The target is a virulence factor from Alphaproteobacteria, possibly a single domain of it.

Target sequence: MFAIALDLDWHQTALLHLKSLREAYRDVERTVGRYGFHRVQQSVYVTEEGDLTNLFAAMSALKAMPWFPECVTDIRGFRVEDWSDFTPLMKSNR

Starting nanobody, numbered sequentially along the chain: QVQLQESGGGLVQAGGSLRLSCAASGTLTENQLDGWYRQAPGKQREWVAGIDASGSIKYADFVKGRFTISRDNAKNTVFLQMNSLKPEDTAVYYCNRPSIELFWKDNPWGKGTQVTVSS

Backbone model:
């Protein structure tokens, strides 16, 4: 499995994208979604069935977006053995 | 450093076919993939297709159904079979072998191979 984690500069995104930060993250989600990545958090995307080719295809697609190279502050790609959603545990009373 | 050399370009009429080759000097590792890219005059280089060591394949959206990437591991050669060519496919085509560790930084682009599709 592979994951993508990124941060957008909210100030630059507001100036250059002509859309809200929420809409910018939606465009990112749609773009990487074509290569098997789904959003697990606002700025984190995972592909369970994807390989290294999926990661590089998604990165190439993001680089091709006119606004993304100027608005991204950091982007990381990494291999993931497993992941879990601990939100239910944290919100439980015990 | 792996050395990569593109070949197989040429002039073809719309609807025609070409097969591109990329000869590599070394074996593909699990942290690398072989990719095809293209650059038309005045445009940025764009990704076309990729294949990794496990044989997993992906294509850019504009390619769907027309191009096929493949690899001959015995010859360390990657191919791009290009069918139903259109004038908008006119570009210099490049291969490259990016990795998780190095990206493109230590894999310079070659001269590429010119593909020209006439109407």
């Amino acid at each position: 499995m592979f994951a993508i984690a990124l941060d957008l500069d909210w100030h630059q995104t507001a100036l250059l994208h002509l859309k809200s930060l929420r809409e910018a993250y939606r465009d990112v989600e749609r773009t990487v979604g074509r290569y098997g990545f789904h959003r697990v958090q606002q700025s984190v995307y995972v592909t369970e069935e994807g390989d290294l080719t999926n990661l590089f295809a998604a990165m190439s697609a993001l680089k091709a977006m006119p606004w993304f190279p100027e608005c991204v502050t950091d982007i990381r790609g990494f291999r993931v053995e497993d992941w879990s959603d601990f939100t239910p545990l944290m919100k439980s009373n015990r | 450093q792996v050395q990569l050399q593109e070949s197989g370009g040429g002039l073809v009429q719309a609807g025609g076919s070409l097969r591109l080759s990329c000869a590599a000097s070394g074996t593909l590792t699990e942290n690398q993939l072989d990719g095809w890219y293209r650059q038309a005059p005045g445009k940025q280089r764009e990704w076309v297709a990729g294949i990794d060591a496990s044989g997993s394949i992906k294509y850019a959206d504009f390619v769907k159904g027309r191009f096929t990437i493949s690899r001959d591991n015995a010859k360390n050669t990657v191919f791009l079979q290009m069918n139903s060519l259109k004038p908008e496919d006119t570009a210099v085509y490049y291969c490259n072998r990016p990795s998780i560790e190095l990206f493109w930084k230590d894999n310079p682009w070659g001269k590429g191979t010119q593909v020209t599709v006439s109407s």

All structures and outcomes here are computed predictions, with nothing measured.

## Variant 1: CDR1, CDR2 and CDR3

The replacements are Glu30 to Phe in CDR1, Ile57 to Val in CDR2 and Ser99 to Ala in CDR3. The old residues only graze the target: Glu30 at Leu52 and Arg79, Ile57 at Thr53, and Ser99 at Phe56.

The binder bearing all three is predicted to stick less well than the starting design, which remains the working design. It has no reliable pose, and no single replacement can be blamed.

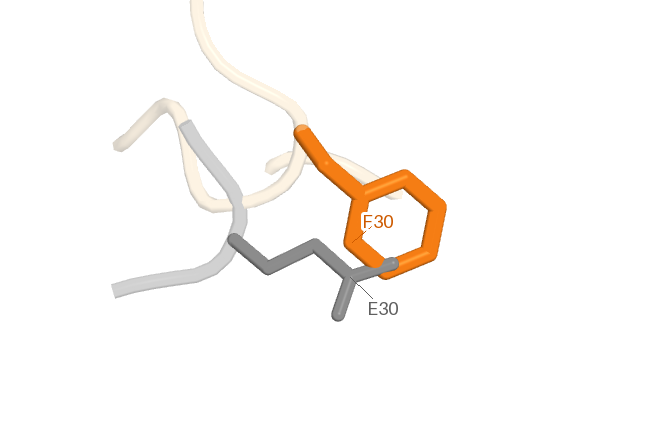
Glu30 to Phe, laid onto the earlier pose, with the old side chain gray and the new one orange; no target residue (blue in these close-ups) is near enough to draw. The close-ups each come from a single predicted structure, whose polar contacts are dashed; the text counts only contacts that most of the models share.

## Variant 2: aromatic side chains

This variant takes Gln32 to Phe, Leu33 to Phe and Ile57 to Tyr. Leu33, in CDR1, rests against the target's Leu52 and Phe56, while Gln32 brushes the target's Leu52 and Ile57 its Thr53.

Predicted binding is worse than that of the working design, and the placement is uncertain. A ring at position 33 may crowd the target's helix, though it is not tested alone.

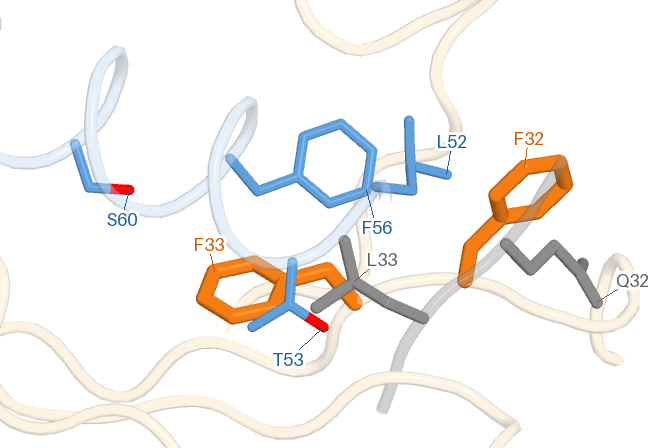
Leu33 to Phe and Gln32 to Phe, with the target's Leu52, Thr53, Phe56 and Ser60.

## Variant 3: position 31

Asn31 to Leu changes a CDR1 residue that hydrogen-bonds to Arg79, on a strand of the target.

When Leu goes in, predicted affinity falls, and no dependable pose emerges. Leucine is close to asparagine in size but its side chain cannot hydrogen-bond, so the amide probably matters.

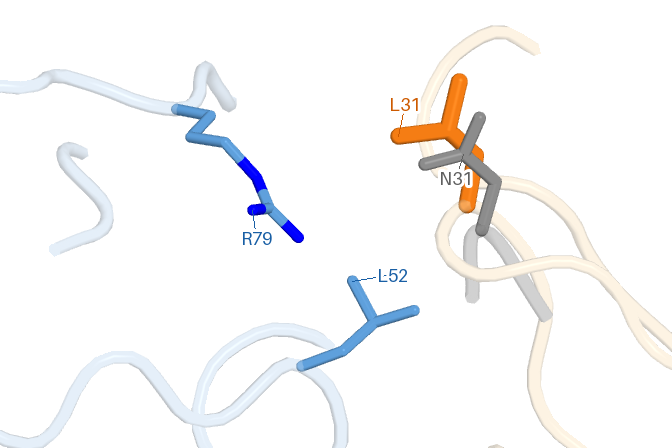
Asn31 to Leu, with the target's Leu52 and Arg79.

## Variant 4: positions 33, 52 and 58

Leu33 to Pro comes with two CDR2 replacements, Asp52 to Trp and Lys58 to Gln. Leu33 lies against the target's Leu52 and Phe56, and Asp52 sits near the like charge of its Asp51. Lys58 leans on the target's Thr53 and hydrogen-bonds to its Asn54.

The predicted effect is a probable impairment, with no trustworthy pose. Proline could distort CDR1 and tryptophan could crowd the interface, but the effects cannot be separated.

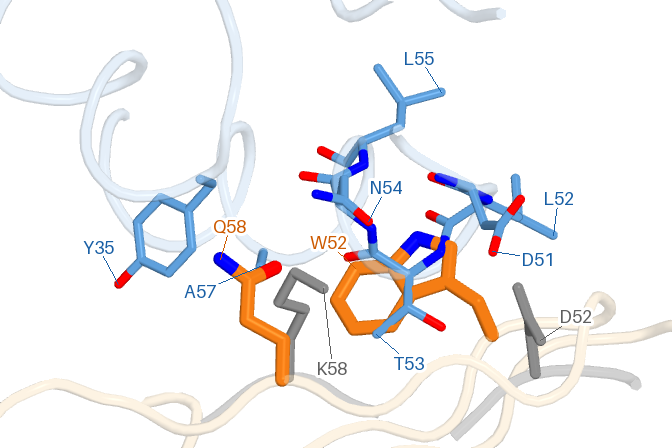
Asp52 to Trp and Lys58 to Gln, laid onto the earlier pose, with target residues including Asp51, Thr53 and Asn54.

## Variant 5: position 58

Lys58 to Met alters the residue that meets the target's Thr53 and hydrogen-bonds to its Asn54.

Grafting it onto the working design loosens the predicted grip and leaves the pose unresolved. Methionine keeps a long, flexible chain without the charged tip, which suggests that nonpolar contact alone is not enough here.

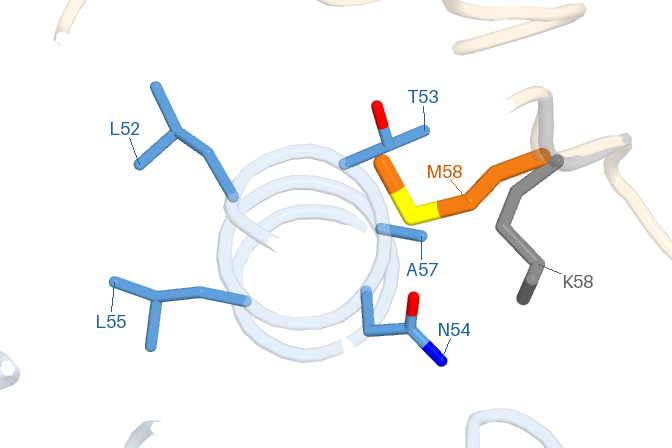
Lys58 to Met, laid onto the earlier pose, with target residues including Thr53, Asn54 and Ala57.

## Variant 6: position 52

Asp52 to Tyr replaces the acid that sits near Asp51, a loop residue of the target.

The binder bearing Tyr52 is expected to hold on less well than the working design, and it cannot be placed reliably. Removing the repulsion is not sufficient, perhaps because the ring needs more room than this spot offers.

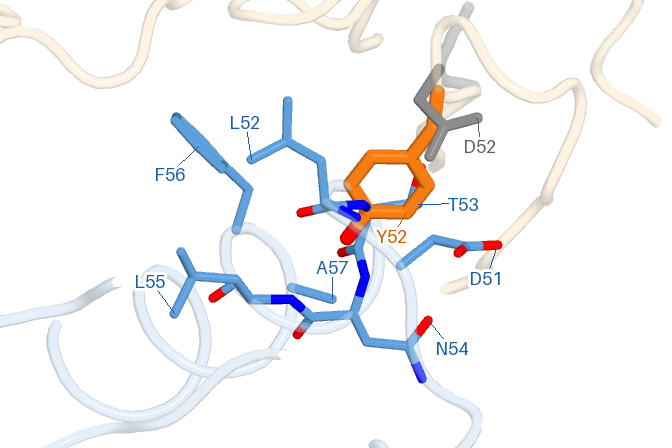
Asp52 to Tyr, laid onto the earlier pose, with target residues including Asp51, Thr53 and Asn54.

## Variant 7: position 31

Asn31 to Asp puts an acid in place of the amide that hydrogen-bonds to the target's Arg79.

Computed binding is worse than that of the working design, again without a credible pose. A salt bridge might seem likely, yet Asp fares poorly, as Leu does. The position may need a neutral amide, which can both donate and accept hydrogen bonds.

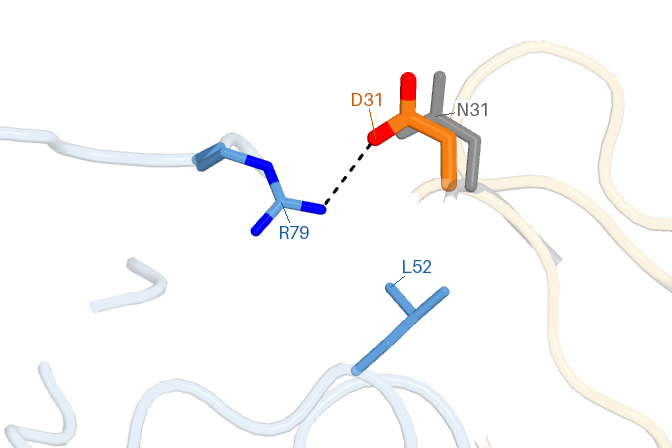
Asn31 to Asp, with the target's Leu52 and Arg79.

## Variant 8: position 57

Ile57 to Phe enlarges a CDR2 residue that just reaches the target's Thr53.

With Phe in the binder, predicted affinity holds, and the working design is kept. The ring touches Thr53 just as lightly, while the binder's Ser56 stops packing against the target's Asp51. Position 57 seems to accept bulk without gaining from it.

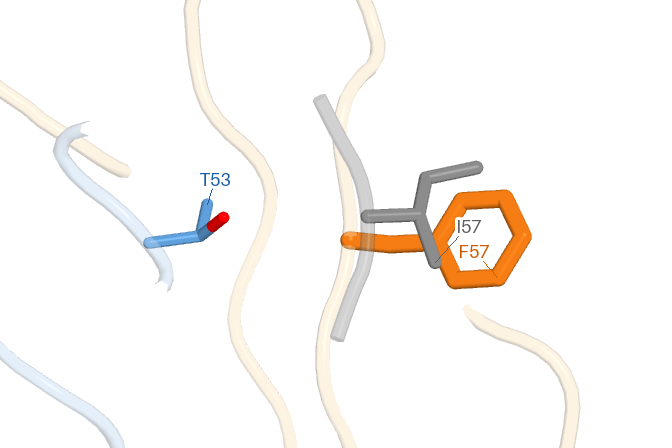
Ile57 to Phe, with the target's Thr53.

## Variant 9: position 99

Ser99 to Leu changes a CDR3 residue at the fringe of the target's Phe56.

The prediction is a probable impairment, and the pose is uncertain. Although leucine might be expected to suit an aromatic neighbor, the loop may depend on serine's small size or its hydroxyl.

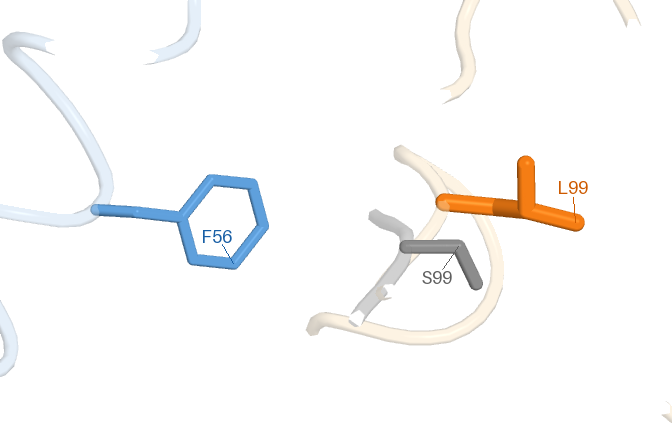
Ser99 to Leu, with the target's Phe56.

## Variant 10: positions 30, 52 and 99

Here the replacements are Glu30 to Val, Asp52 to Gln and Ser99 to Phe. Glu30 skims the target's Leu52 and Arg79, Asp52 lies near its Asp51, and Ser99 grazes its Phe56.

Grafting these onto the working design weakens its modelled grip, leaving no reliable pose. The cause is not isolated, though the result fits the other nonpolar replacements of Ser99.

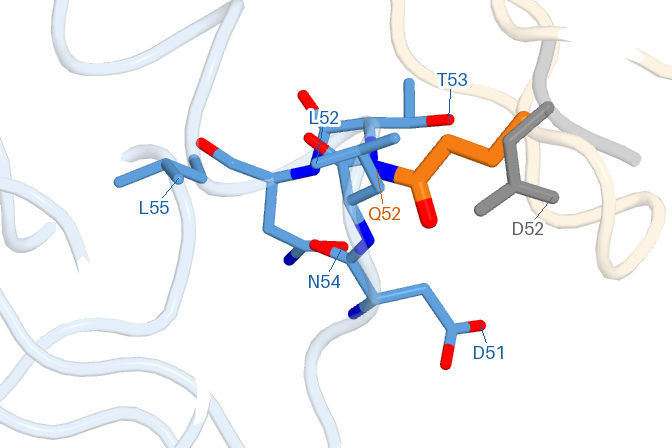
Asp52 to Gln, laid onto the earlier pose, with target residues including Asp51, Thr53 and Asn54.

## Variant 11: position 56

Ser56 to Asn changes a CDR2 residue that both hydrogen-bonds to and lies against the target's Asp51.

The binder bearing Asn56 is predicted to stick better, and it becomes the working design. Asn56 keeps the packing against Asp51 but not the hydrogen bond. The larger polar side chain may fit this edge more closely, though the contacts do not explain the gain.

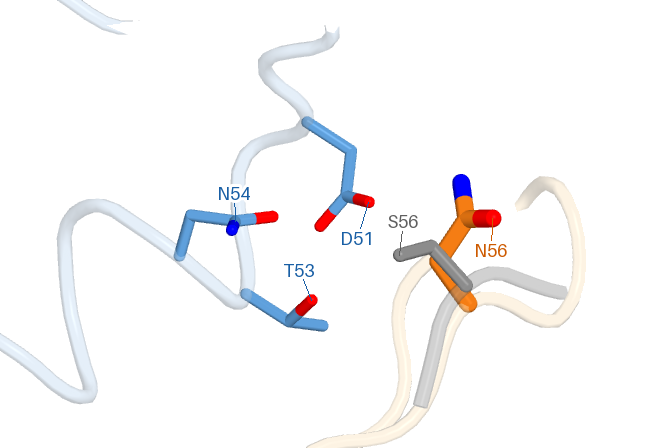
Ser56 to Asn, with the target's Asp51, Thr53 and Asn54.

## Variant 12: positions 33, 58 and 98

This variant combines Leu33 to Ile, Lys58 to Tyr and Pro98 to Ile. Leu33 meets the target's Leu52 and Phe56, and Lys58 now lies along its Thr53, Asn54 and Ala57. Pro98, in CDR3, rests on the target's Phe56.

Predicted binding is far worse than that of the working design, with no dependable pose. Losing proline may loosen CDR3, and tyrosine may be too bulky at 58, but neither is tested alone.

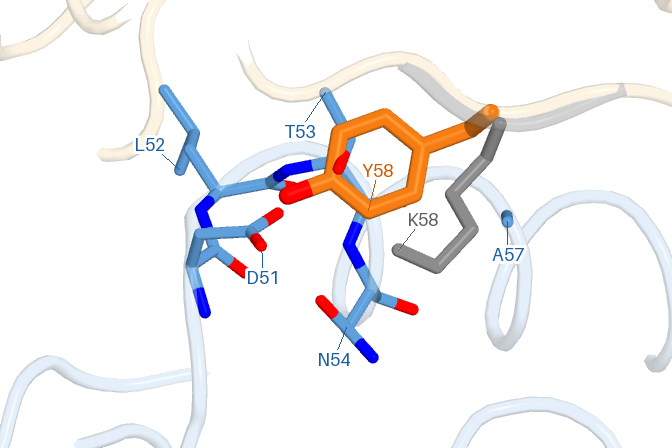
Lys58 to Tyr, laid onto the earlier pose, with target residues including Thr53, Asn54 and Ala57.

## Variant 13: position 57

Ile57 to His puts a polar ring at the position that brushes the target's Thr53.

When His goes in, predicted affinity rises, and the replacement joins Asn56 in the working design. His57 itself still only grazes Thr53. Elsewhere, the binder's framework Trp47 and the backbone of its Tyr59 engage the target's Tyr35, by packing and by a hydrogen bond respectively, and Lys58 gains a hydrogen bond to Thr53. The binder's Glu30 loses a backbone hydrogen bond to the target's Arg79, and its Ile100 leaves the target's Phe78.

Histidine probably acts indirectly, letting the binder settle toward Tyr35. Since Phe brings no gain, polarity may count for more than ring shape.

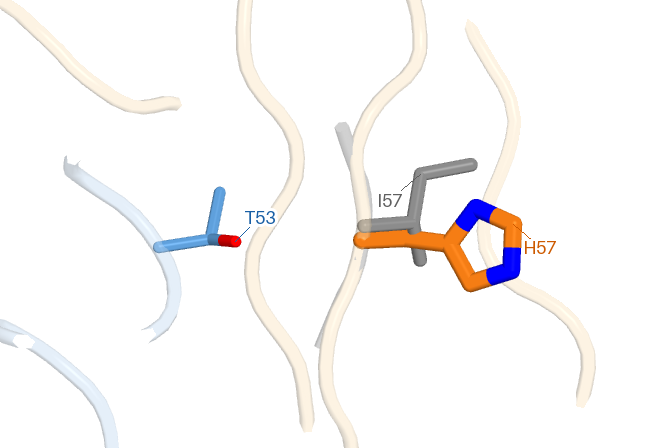
Ile57 to His, with the target's Thr53.

## Variant 14: positions 33, 52 and 58

The replacements are Leu33 to Val, Asp52 to Ser and Lys58 to Asn. Leu33 contacts the target's Leu52, Thr53 and Phe56, while Asp52 touches its Thr53 and remains near its Asp51. Lys58 hydrogen-bonds to the target's Thr53 and Asn54 and lies against both, as well as its Ala57.

The computed result is a probable improvement, and all three are carried forward. Val33 keeps the same partners, Ser52 stays on Thr53 and hydrogen-bonds to Asp51, and Asn58 trades lysine's hydrogen bonds for packing on Tyr35 and Ala57. The binder's Asn56 now hydrogen-bonds to the target's Asp51 and Asn54 and touches its Thr53, while Trp104 loses contact with the target's Phe56.

All three side chains are smaller, which may let CDR2 draw closer, and serine turns a repulsion into a hydrogen bond. The credit belongs to the set.

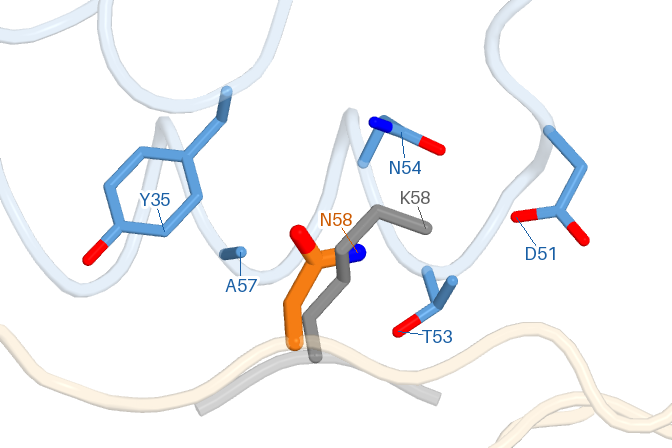
Lys58 to Asn, with the target's Tyr35, Asp51, Thr53, Asn54 and Ala57.

## Variant 15: position 100

Ile100 to Pro changes the CDR3 residue that nestles against the target's Phe2 and Leu52.

Grafting it onto the working design loosens the predicted grip. Pro100 keeps Leu52 and picks up Phe56 but no longer reaches Phe2, and new packing between the binder's Asp61 and the target's Arg34 does not compensate. Reaching Phe2 appears to matter, though proline may also reshape the loop.

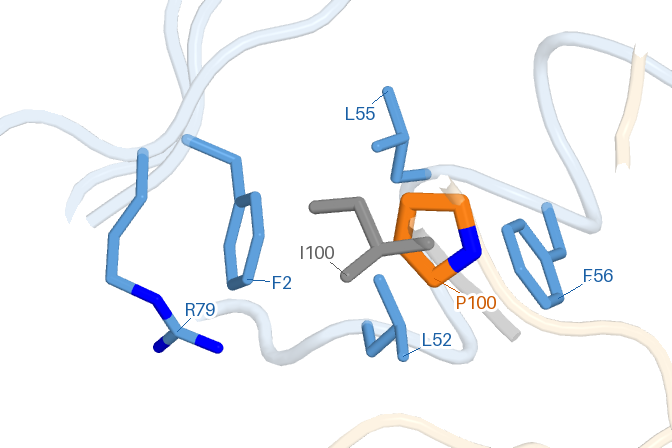
Ile100 to Pro, with target residues including Phe2, Leu52 and Phe56.

## Variant 16: positions 52, 56 and 100

Ser52 to Asp and Asn56 to Ser restore two starting residues, alongside Ile100 to Leu. Ser52 and Asn56 both hydrogen-bond to the target's Asp51 and touch its Thr53, and Asn56 also packs against its Asp51 and bonds to its Asn54. Ile100 contacts the target's Phe2 and Leu52.

The binder bearing these is predicted to stick far less well than the working design. Asp52 brings back the like charge, Ser56 keeps only the hydrogen bond to Asp51, and Leu100 misses Phe2. The binder's Asn58 and Tyr59 both lose the target's Tyr35. Several parts of the interface weaken together, which probably explains the size of the drop.

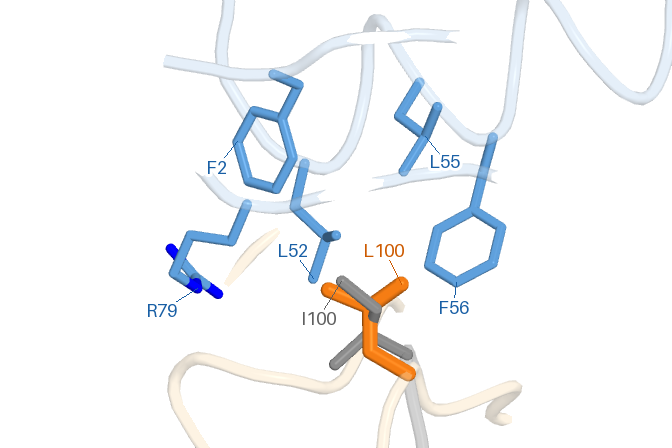
Ile100 to Leu, with target residues including Phe2, Leu52 and Phe56.

## What the target favors

The best design is variant 14, carrying Val33, Ser52, Asn56, His57 and Asn58. It is predicted to bind far better than the starting design, with moderate confidence in the modelled interface.

Final sequence: QVQLQESGGGLVQAGGSLRLSCAASGTLTENQVDGWYRQAPGKQREWVAGISASGNHNYADFVKGRFTISRDNAKNTVFLQMNSLKPEDTAVYYCNRPSIELFWKDNPWGKGTQVTVSS

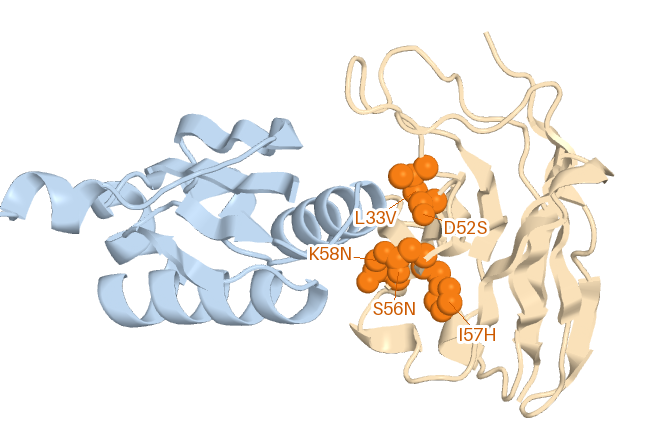
The final complex, with the target pale blue, the binder pale orange and the side chains that differ from the start as orange spheres.

The predictions favor compact, neutral, polar side chains facing the target's Asp51, Thr53 and Asn54. The binder's Ser52, Ser54 and Asn56 all hydrogen-bond to Asp51, and His57 seems to help from the edge. Next to them, Trp47, Asn58 and the Tyr59 backbone hold the target's Tyr35, with Trp47 also covering its Ala57 and Ser60.

The target's Phe2, Leu52 and Phe56 call for nonpolar partners of the right shape. The binder's Val33 meets Leu52 and Phe56, Pro98 and Phe103 rest on Phe56, and Ile100 spans Phe2 and Leu52, a reach that neither Pro nor Leu reproduces. Opposite the target's Arg79, Asn31 is preferred to Leu or Asp.

The predictions argue against an acid or a large ring at binder position 52, Met at 58 and nonpolar replacements of Ser99. Val33, Ser52 and Asn58 are supported only as a group, so they are best kept together.